A tryptophan on a loop, with several aspartates nearby, marks this binding site on barstar, a ribonuclease inhibitor from Bacteroidota. The binder is a 64-residue miniprotein. Every structure and effect described here is a model's prediction, untested by experiment.

Target sequence: MEKQITIDGNRITSITSFYEEINRVFMTGEDWQLGNSLDAFNDLLYGGFGAIKSDEPVTLLWHNMDKSRQALGHAATRQYYEEKLLPESPFNKEHFREKLDELDRGEGQTYFDILLEIIADHPNIRLRPADE

Starting binder: SEREERRKYAEIRRDKFSELKSKGLTQEEIKEEMRKLVAEIKENSDVYKIDPYDYNVDGYFKSK

Predicted starting complex, target first:
């Protein structure tokens, strides 16, 4: 039987609370936790640490996924890019300026869209929304 | 492919992290070694020369 892991979208109201839920669900067996990092989330899905064994097939059940989509929507995404553009930020300002401009024109991905794209890159993970 | 290259480097990072933990290093010592590894990856990989995500060792681990 394929392993099932449940993300409770009712707990997700922001980017920070998304990573709190990910840590609660995936990282209970570890003595460290993920920061608010898309790279950390991407690495988690390959498995080999946390709740997923390396390349283990997993059904990822996402309860109340529409609430998460709204919480990680335009406003959250805009704030995320603004943080990357702070003067002391080590990130590529030209890249993130372009992403912010795309978002402001209605052409960019939301943070939620980026998460879906990451999940889609992992063929061992089957994503299922629970409220559809 | 880009996906295959990202996976290979994710495994290298994972294996290095596991090695460092088995040696009993503190979290700050582990972060320092991981910064060196990430810098090597960025220098040697076309995929990582531009960071399309927020790839950053300090942000990868939750702050205490």
């Amino acid at each position: 039987m394929e392993k099932q892991i449940t993300i409770d979208g009712n707990r997700i109201t922001s980017i920070t609370s998304f990573y709190e839920e990910i840590n609660r669900v995936f990282m209970t067996g570890e003595d460290w936790q993920l920061g608010n990092s898309l790279d950390a989330f991407n690495d988690l899905l390959y498995g080999g640490f946390g709740a997923i064994k390396s390349d283990e097939p997993v059904t990822l059940l996402w309860h109340n996924m529409d609430k998460s989509r709204q919480a990680l929507g335009h406003a959250a995404t805009r704030q995320y890019y603004e943080e990357k553009l702070l003067p002391e930020s080590p990130f590529n300002k030209e890249h993130f300026r372009e992403k912010l401009d795309e978002l402001d024109r209605g052409e960019g991905q939301t943070y939620f869209d980026i998460l879906l794209e990451i999940i889609a890159d992992h063929p061992n993970i089957r994503l299922r929304p629970a409220d559809e | 492919s880009e996906r295959e290259e990202r996976r290979k480097y994710a495994e290298i990072r994972r294996d290095k992290f596991s090695e460092l933990k088995s040696k009993g290093l503190t979290q700050e010592e582990i972060k320092e070694e991981m910064r060196k590894l990430v810098a090597e990856i960025k220098e040697n990989s076309d995929v990582y020369k531009i960071d399309p995500y927020d790839y950053n060792v300090d942000g990868y681990f939750k702050s205490k």

All swaps are in the binder. Each design is built on, and compared with, the parent sequence, meaning the best one so far.

## Design 1

What does Y55I/Y60M do to the binder's long loop?

Result: Predicted affinity decreases. Y55 lay against the target's D39, while Y60 packed on target W32, D39 and A40 and hydrogen-bonded to D43. Both replacements only graze the surface, and the binder shifts. Losing two rings probably loosens the fit, though their shares cannot be separated.

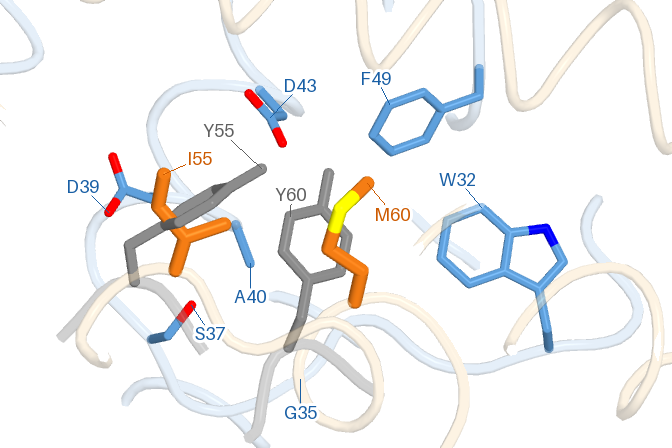
Y55I/Y60M near target W32, D39 and D43, with old side chains gray, new ones orange and target residues blue. Each close-up shows one of several predicted models, with close polar atoms joined by dashes; the text follows the consensus of the predictions, so the two can differ.

## Design 2

How does F17I, in the first helix, fare?

Result: Computed binding goes up, and I17 joins the parent sequence. F17 rested on target W32, whereas isoleucine makes no lasting contact. Binder A10 now meets target D43, so the smaller side chain may let the helix settle differently.

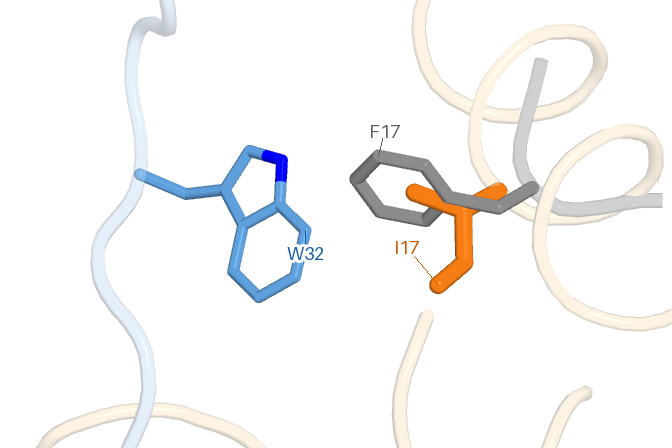
F17I beside target W32.

## Design 3

What follows from G59S in the loop?

Result: The predicted effect is positive, and S59 is kept. Glycine only brushed target G35, N36 and S37; serine forms a backbone-to-backbone hydrogen bond with N36. Being less flexible, it may steady the loop for that pairing.

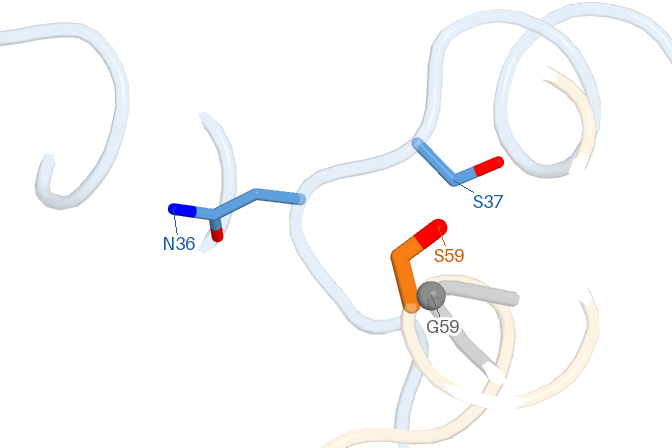
G59S beside target N36 and S37.

## Design 4

What happens with K21M in the first helix?

Result: Predicted affinity is essentially unchanged, so K21 stays. Methionine gives up the salt bridge to target D31 but packs against D31 and W32, and binder I17 now reaches W32 too. The added packing may offset the lost charge pair.

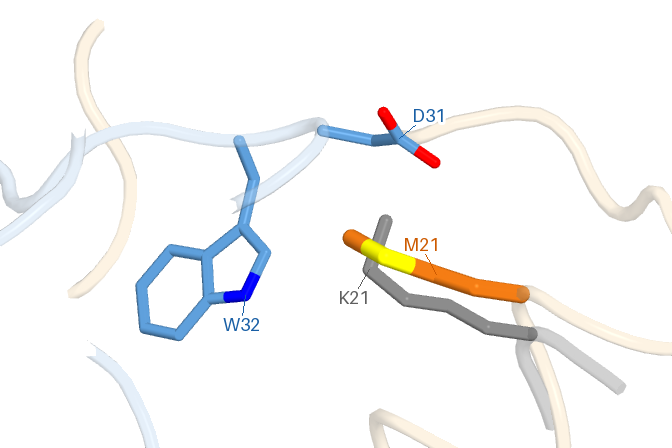
K21M with target D31 and W32.

## Design 5

How does the loop respond to Y55K?

Result: Computed binding goes down sharply. Lysine might seem a natural partner for target D39, but it leaves that residue for target N92, H95 and F96. Binder D54 also loses its packing on target F91. A flat ring seems to suit position 55 better than a flexible, charged chain.

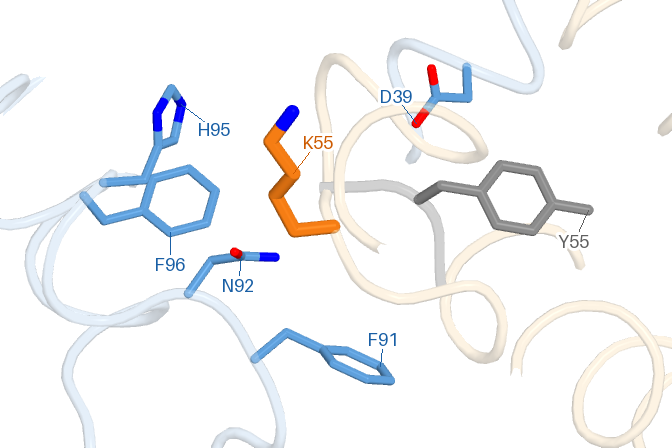
Y55K with target D39, N92, H95 and F96.

## Design 6

What comes of pairing helix and loop swaps in I17Y/N56D?

Result: The pair is expected to reduce affinity. Y17 restores a ring against target W32, while binder K21 loses its packing there and A10 leaves target D43. D56 touches target F91 just as asparagine did. A ring at 17 may be unhelpful, as design 2 suggests, but neither swap is isolated here.

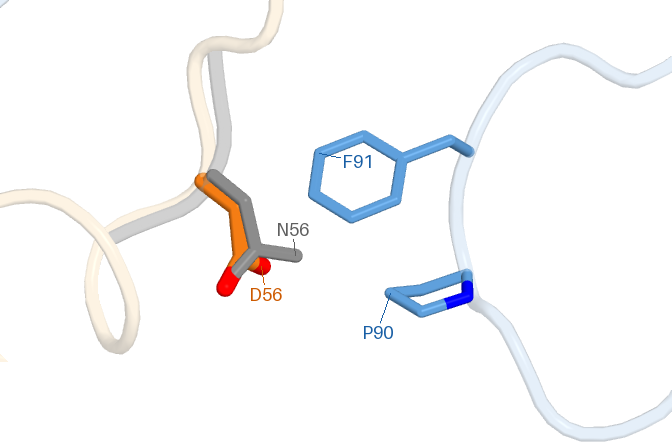
N56D near target P90 and F91.

## Design 7

What is the effect of D54Y/F61E, both in the loop?

Result: Predicted affinity decreases greatly, and no reliable binding pose emerges. In the parent sequence, D54 packs on target F91 and F96, and F61 on target W32. Added bulk at 54 or a charge replacing the ring at 61 could be responsible; without a dependable structure, the cause stays open.

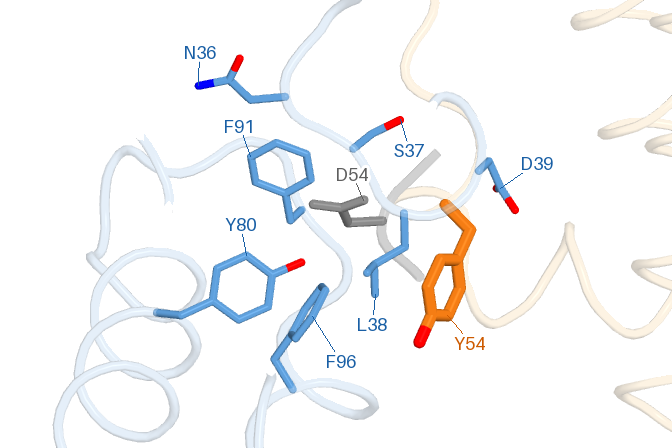
D54Y with target D39, F91 and F96.

## Design 8

How does K21M/S59L/F61H compare with the parent sequence?

Result: The predicted effect is strongly negative. M21 drops the salt bridge to target D31. L59 packs on target D39 and A40, and its backbone bonds to G35 instead of N36. H61 trades packing on target W32 for a backbone bond to Q33. Binder Y60 and K62 lose their own bonds to target G35 and Q33, suggesting that the backbone pairing has slipped. Since K21M alone was neutral, the loop swaps are the likelier cause.

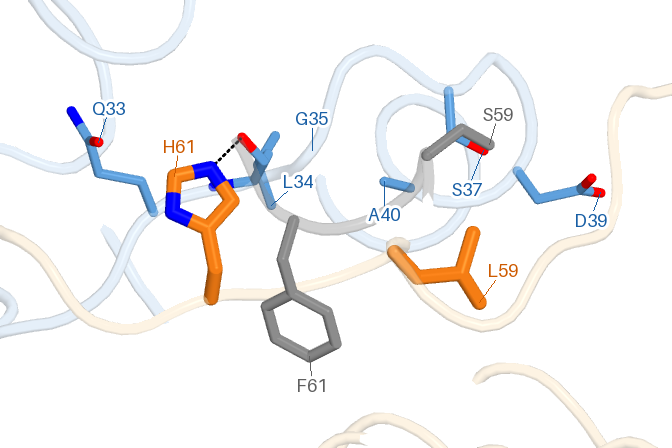
S59L and F61H near target Q33, G35, D39 and A40, with the old binder laid onto the new pose.

## Design 9

What does Y53F/Y60S do in the loop?

Result: Computed binding goes down steeply, and the binder moves. Y53 packed against target L38, D39, I114 and I118; F53 merely skims target F91. S60 keeps the backbone bond to target G35 but loses the ring's packing and the hydrogen bond to D43. Serine is probably too short to fill this space, though either swap may contribute.

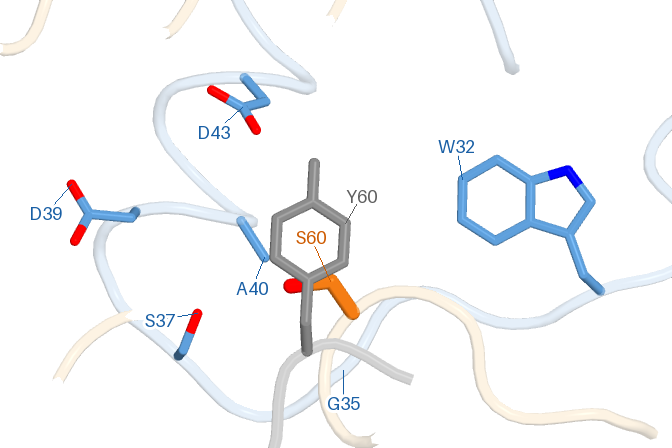
Y60S with target W32, G35, A40 and D43.

## Design 10

What happens when R3F/Y60R changes both helix and loop?

Result: These swaps are expected to reduce affinity severely, and the model finds no trustworthy pose. R3 had hydrogen-bonded to the backbone of target D121, which a phenylalanine side chain cannot do. Arginine at 60 may fit poorly where a ring lay on target W32 and A40. Both explanations remain tentative.

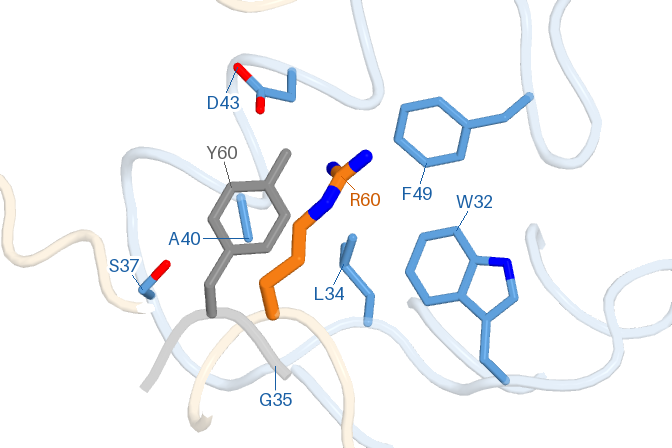
Y60R near target W32, A40 and D43.

## Design 11

How does S18K/Y55F perform?

Result: Predicted affinity increases, and both swaps enter the parent sequence. In the helix, S18 had no stable contact, while the longer K18 hydrogen-bonds to the backbone of target G48. F55 still packs on target D39, although its backbone bond there is gone. The lysine's reach is a plausible benefit, but the credit cannot be divided.

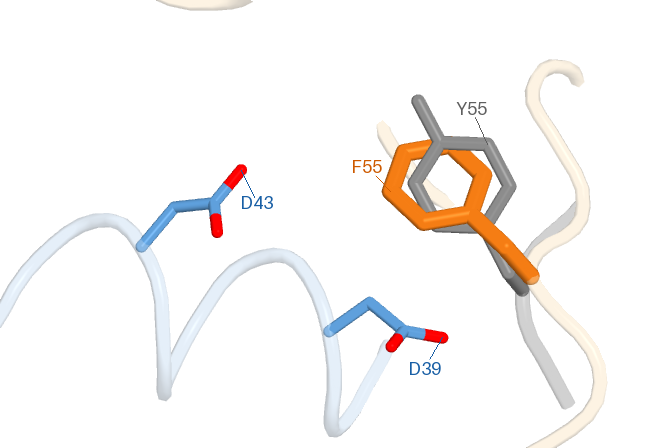
Y55F near target D39 and D43.

## Design 12

What follows from F55Y/N56D at neighboring loop positions?

Result: The predicted effect is negative, and large. Y55 regains the backbone bond to target D39, and D56 keeps asparagine's contact with target F91. These contacts do not explain the drop. An extra negative charge near D39, with no salt bridge to offset it, is one possibility.

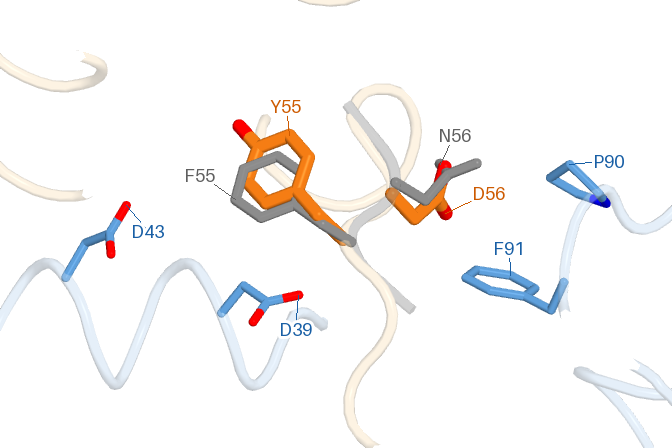
F55Y/N56D with target D39, D43, P90 and F91.

## Design 13

What does R13M/I50P/Y53R change?

Result: Computed binding goes down. M13 loses the first helix's salt bridge to target D43. P50, at a previously noncontacting position in the third helix, just grazes target D39. R53 keeps tyrosine's contact with target I114 and gains a salt bridge to E117, but leaves L38, D39 and I118. Binder K18 also loses its bond to target G48. The new charge pair apparently cannot cover these losses.

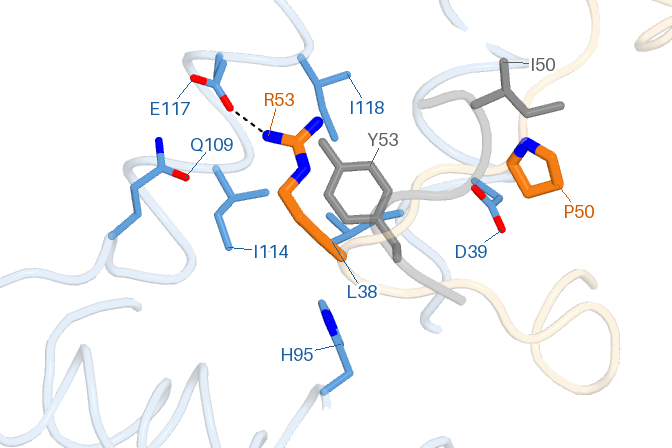
I50P and Y53R with target D39, I114, E117 and I118.

## Design 14

What does Y53R do alone?

Result: Predicted affinity decreases. Tyrosine's packing on target L38, D39, I114 and I118 gives way to glancing contacts with D39, N42 and I118. In this setting, arginine seems a poor substitute on a largely hydrophobic patch.

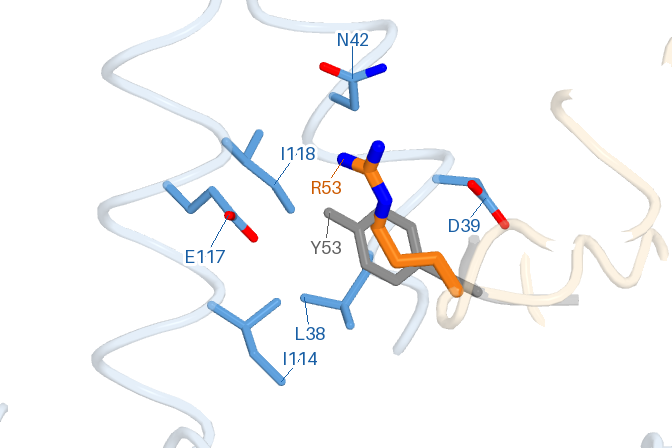
Y53R with target L38, D39, N42, I114 and I118.

## Design 15

How does Y60L fare in the loop?

Result: The swap is expected to reduce affinity. Leucine retains the packing on target W32, A40 and D43 and the backbone bond to G35, but has no hydroxyl to bond with D43. That suggests tyrosine offers more than hydrophobic bulk, although contacts elsewhere also change.

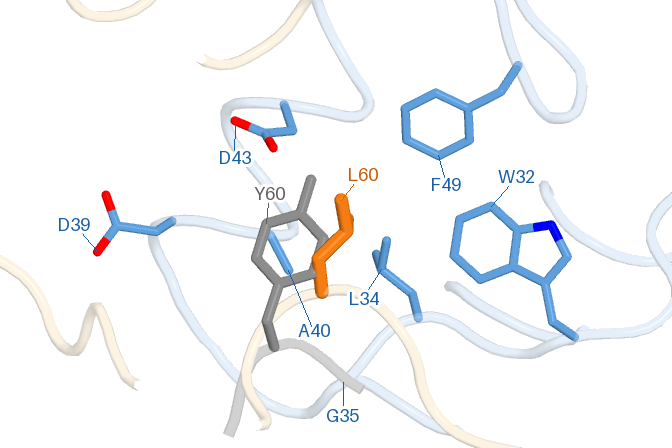
Y60L with target W32, G35, A40 and D43.

## Design 16

What is the outcome of Y53R/N56D/S63D, all in the loop?

Result: Computed binding goes up, and all three swaps are kept. R53 leaves tyrosine's hydrophobic patch for target H95. D56 keeps the contact with target F91 and adds a salt bridge to K84 and backbone hydrogen bonds to S37 and D39. Position 63 makes no persistent contact before or after. Binder D51 also no longer sits close to the like-charged target D39. Y53R lost alone, and N56D appeared in two losing pairs, so the gain probably depends on a loop arrangement this combination allows.

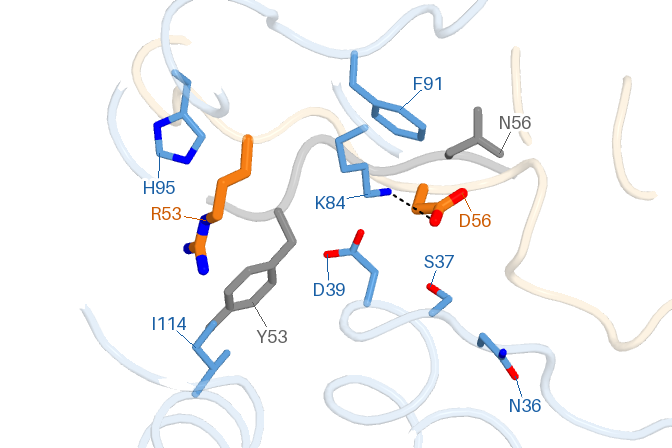
Y53R and N56D with target S37, D39, K84, F91 and H95.

## What this target wants

Design 16 is the best overall, carrying F17I/S18K/Y53R/Y55F/N56D/G59S/S63D. Its interface is modelled with confidence, and its predicted affinity is far above that of the starting binder.

Final binder: SEREERRKYAEIRRDKIKELKSKGLTQEEIKEEMRKLVAEIKENSDVYKIDPRDFDVDSYFKDK

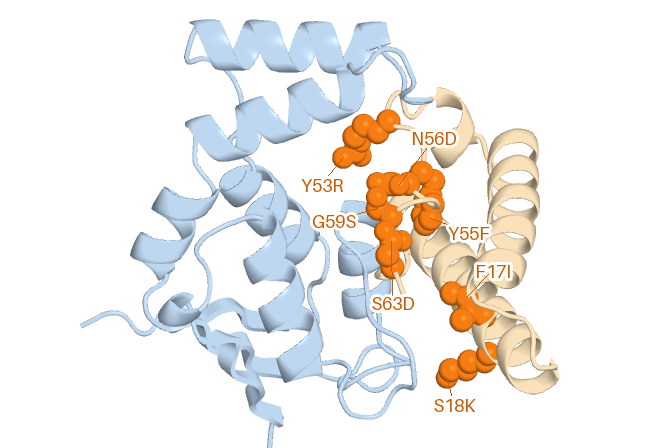
The final complex, with the target pale blue, the binder pale orange and side chains that differ from the start as orange spheres.

In the binder's loop, the predictions favor tyrosine at 60, packing on target W32 and A40 and hydrogen-bonding to D43. They also favor rings at 55 and 61, against target D39 and W32, though 61 was never changed alone. Serine at 59 supports the backbone pairing with the target's loop, which also involves binder 60 and 62. R53 and D56 are favored only in combination, alongside D63, with D56 reaching target K84.

Along the first helix, the predictions favor isoleucine over a ring at 17. Long, basic side chains supply the polar contacts: binder R7 and R13 pair with target D55 and D43, while binder R3 and K18 bond to the target backbone at D121 and G48. Their separate contributions are untested, and position 21 accepts either lysine or methionine.

The predictions argue against replacing Y60, putting lysine at 55, introducing R53 alone, or disturbing the loop's backbone pairing. A positive charge near this acidic surface does not by itself appear to make up for lost packing.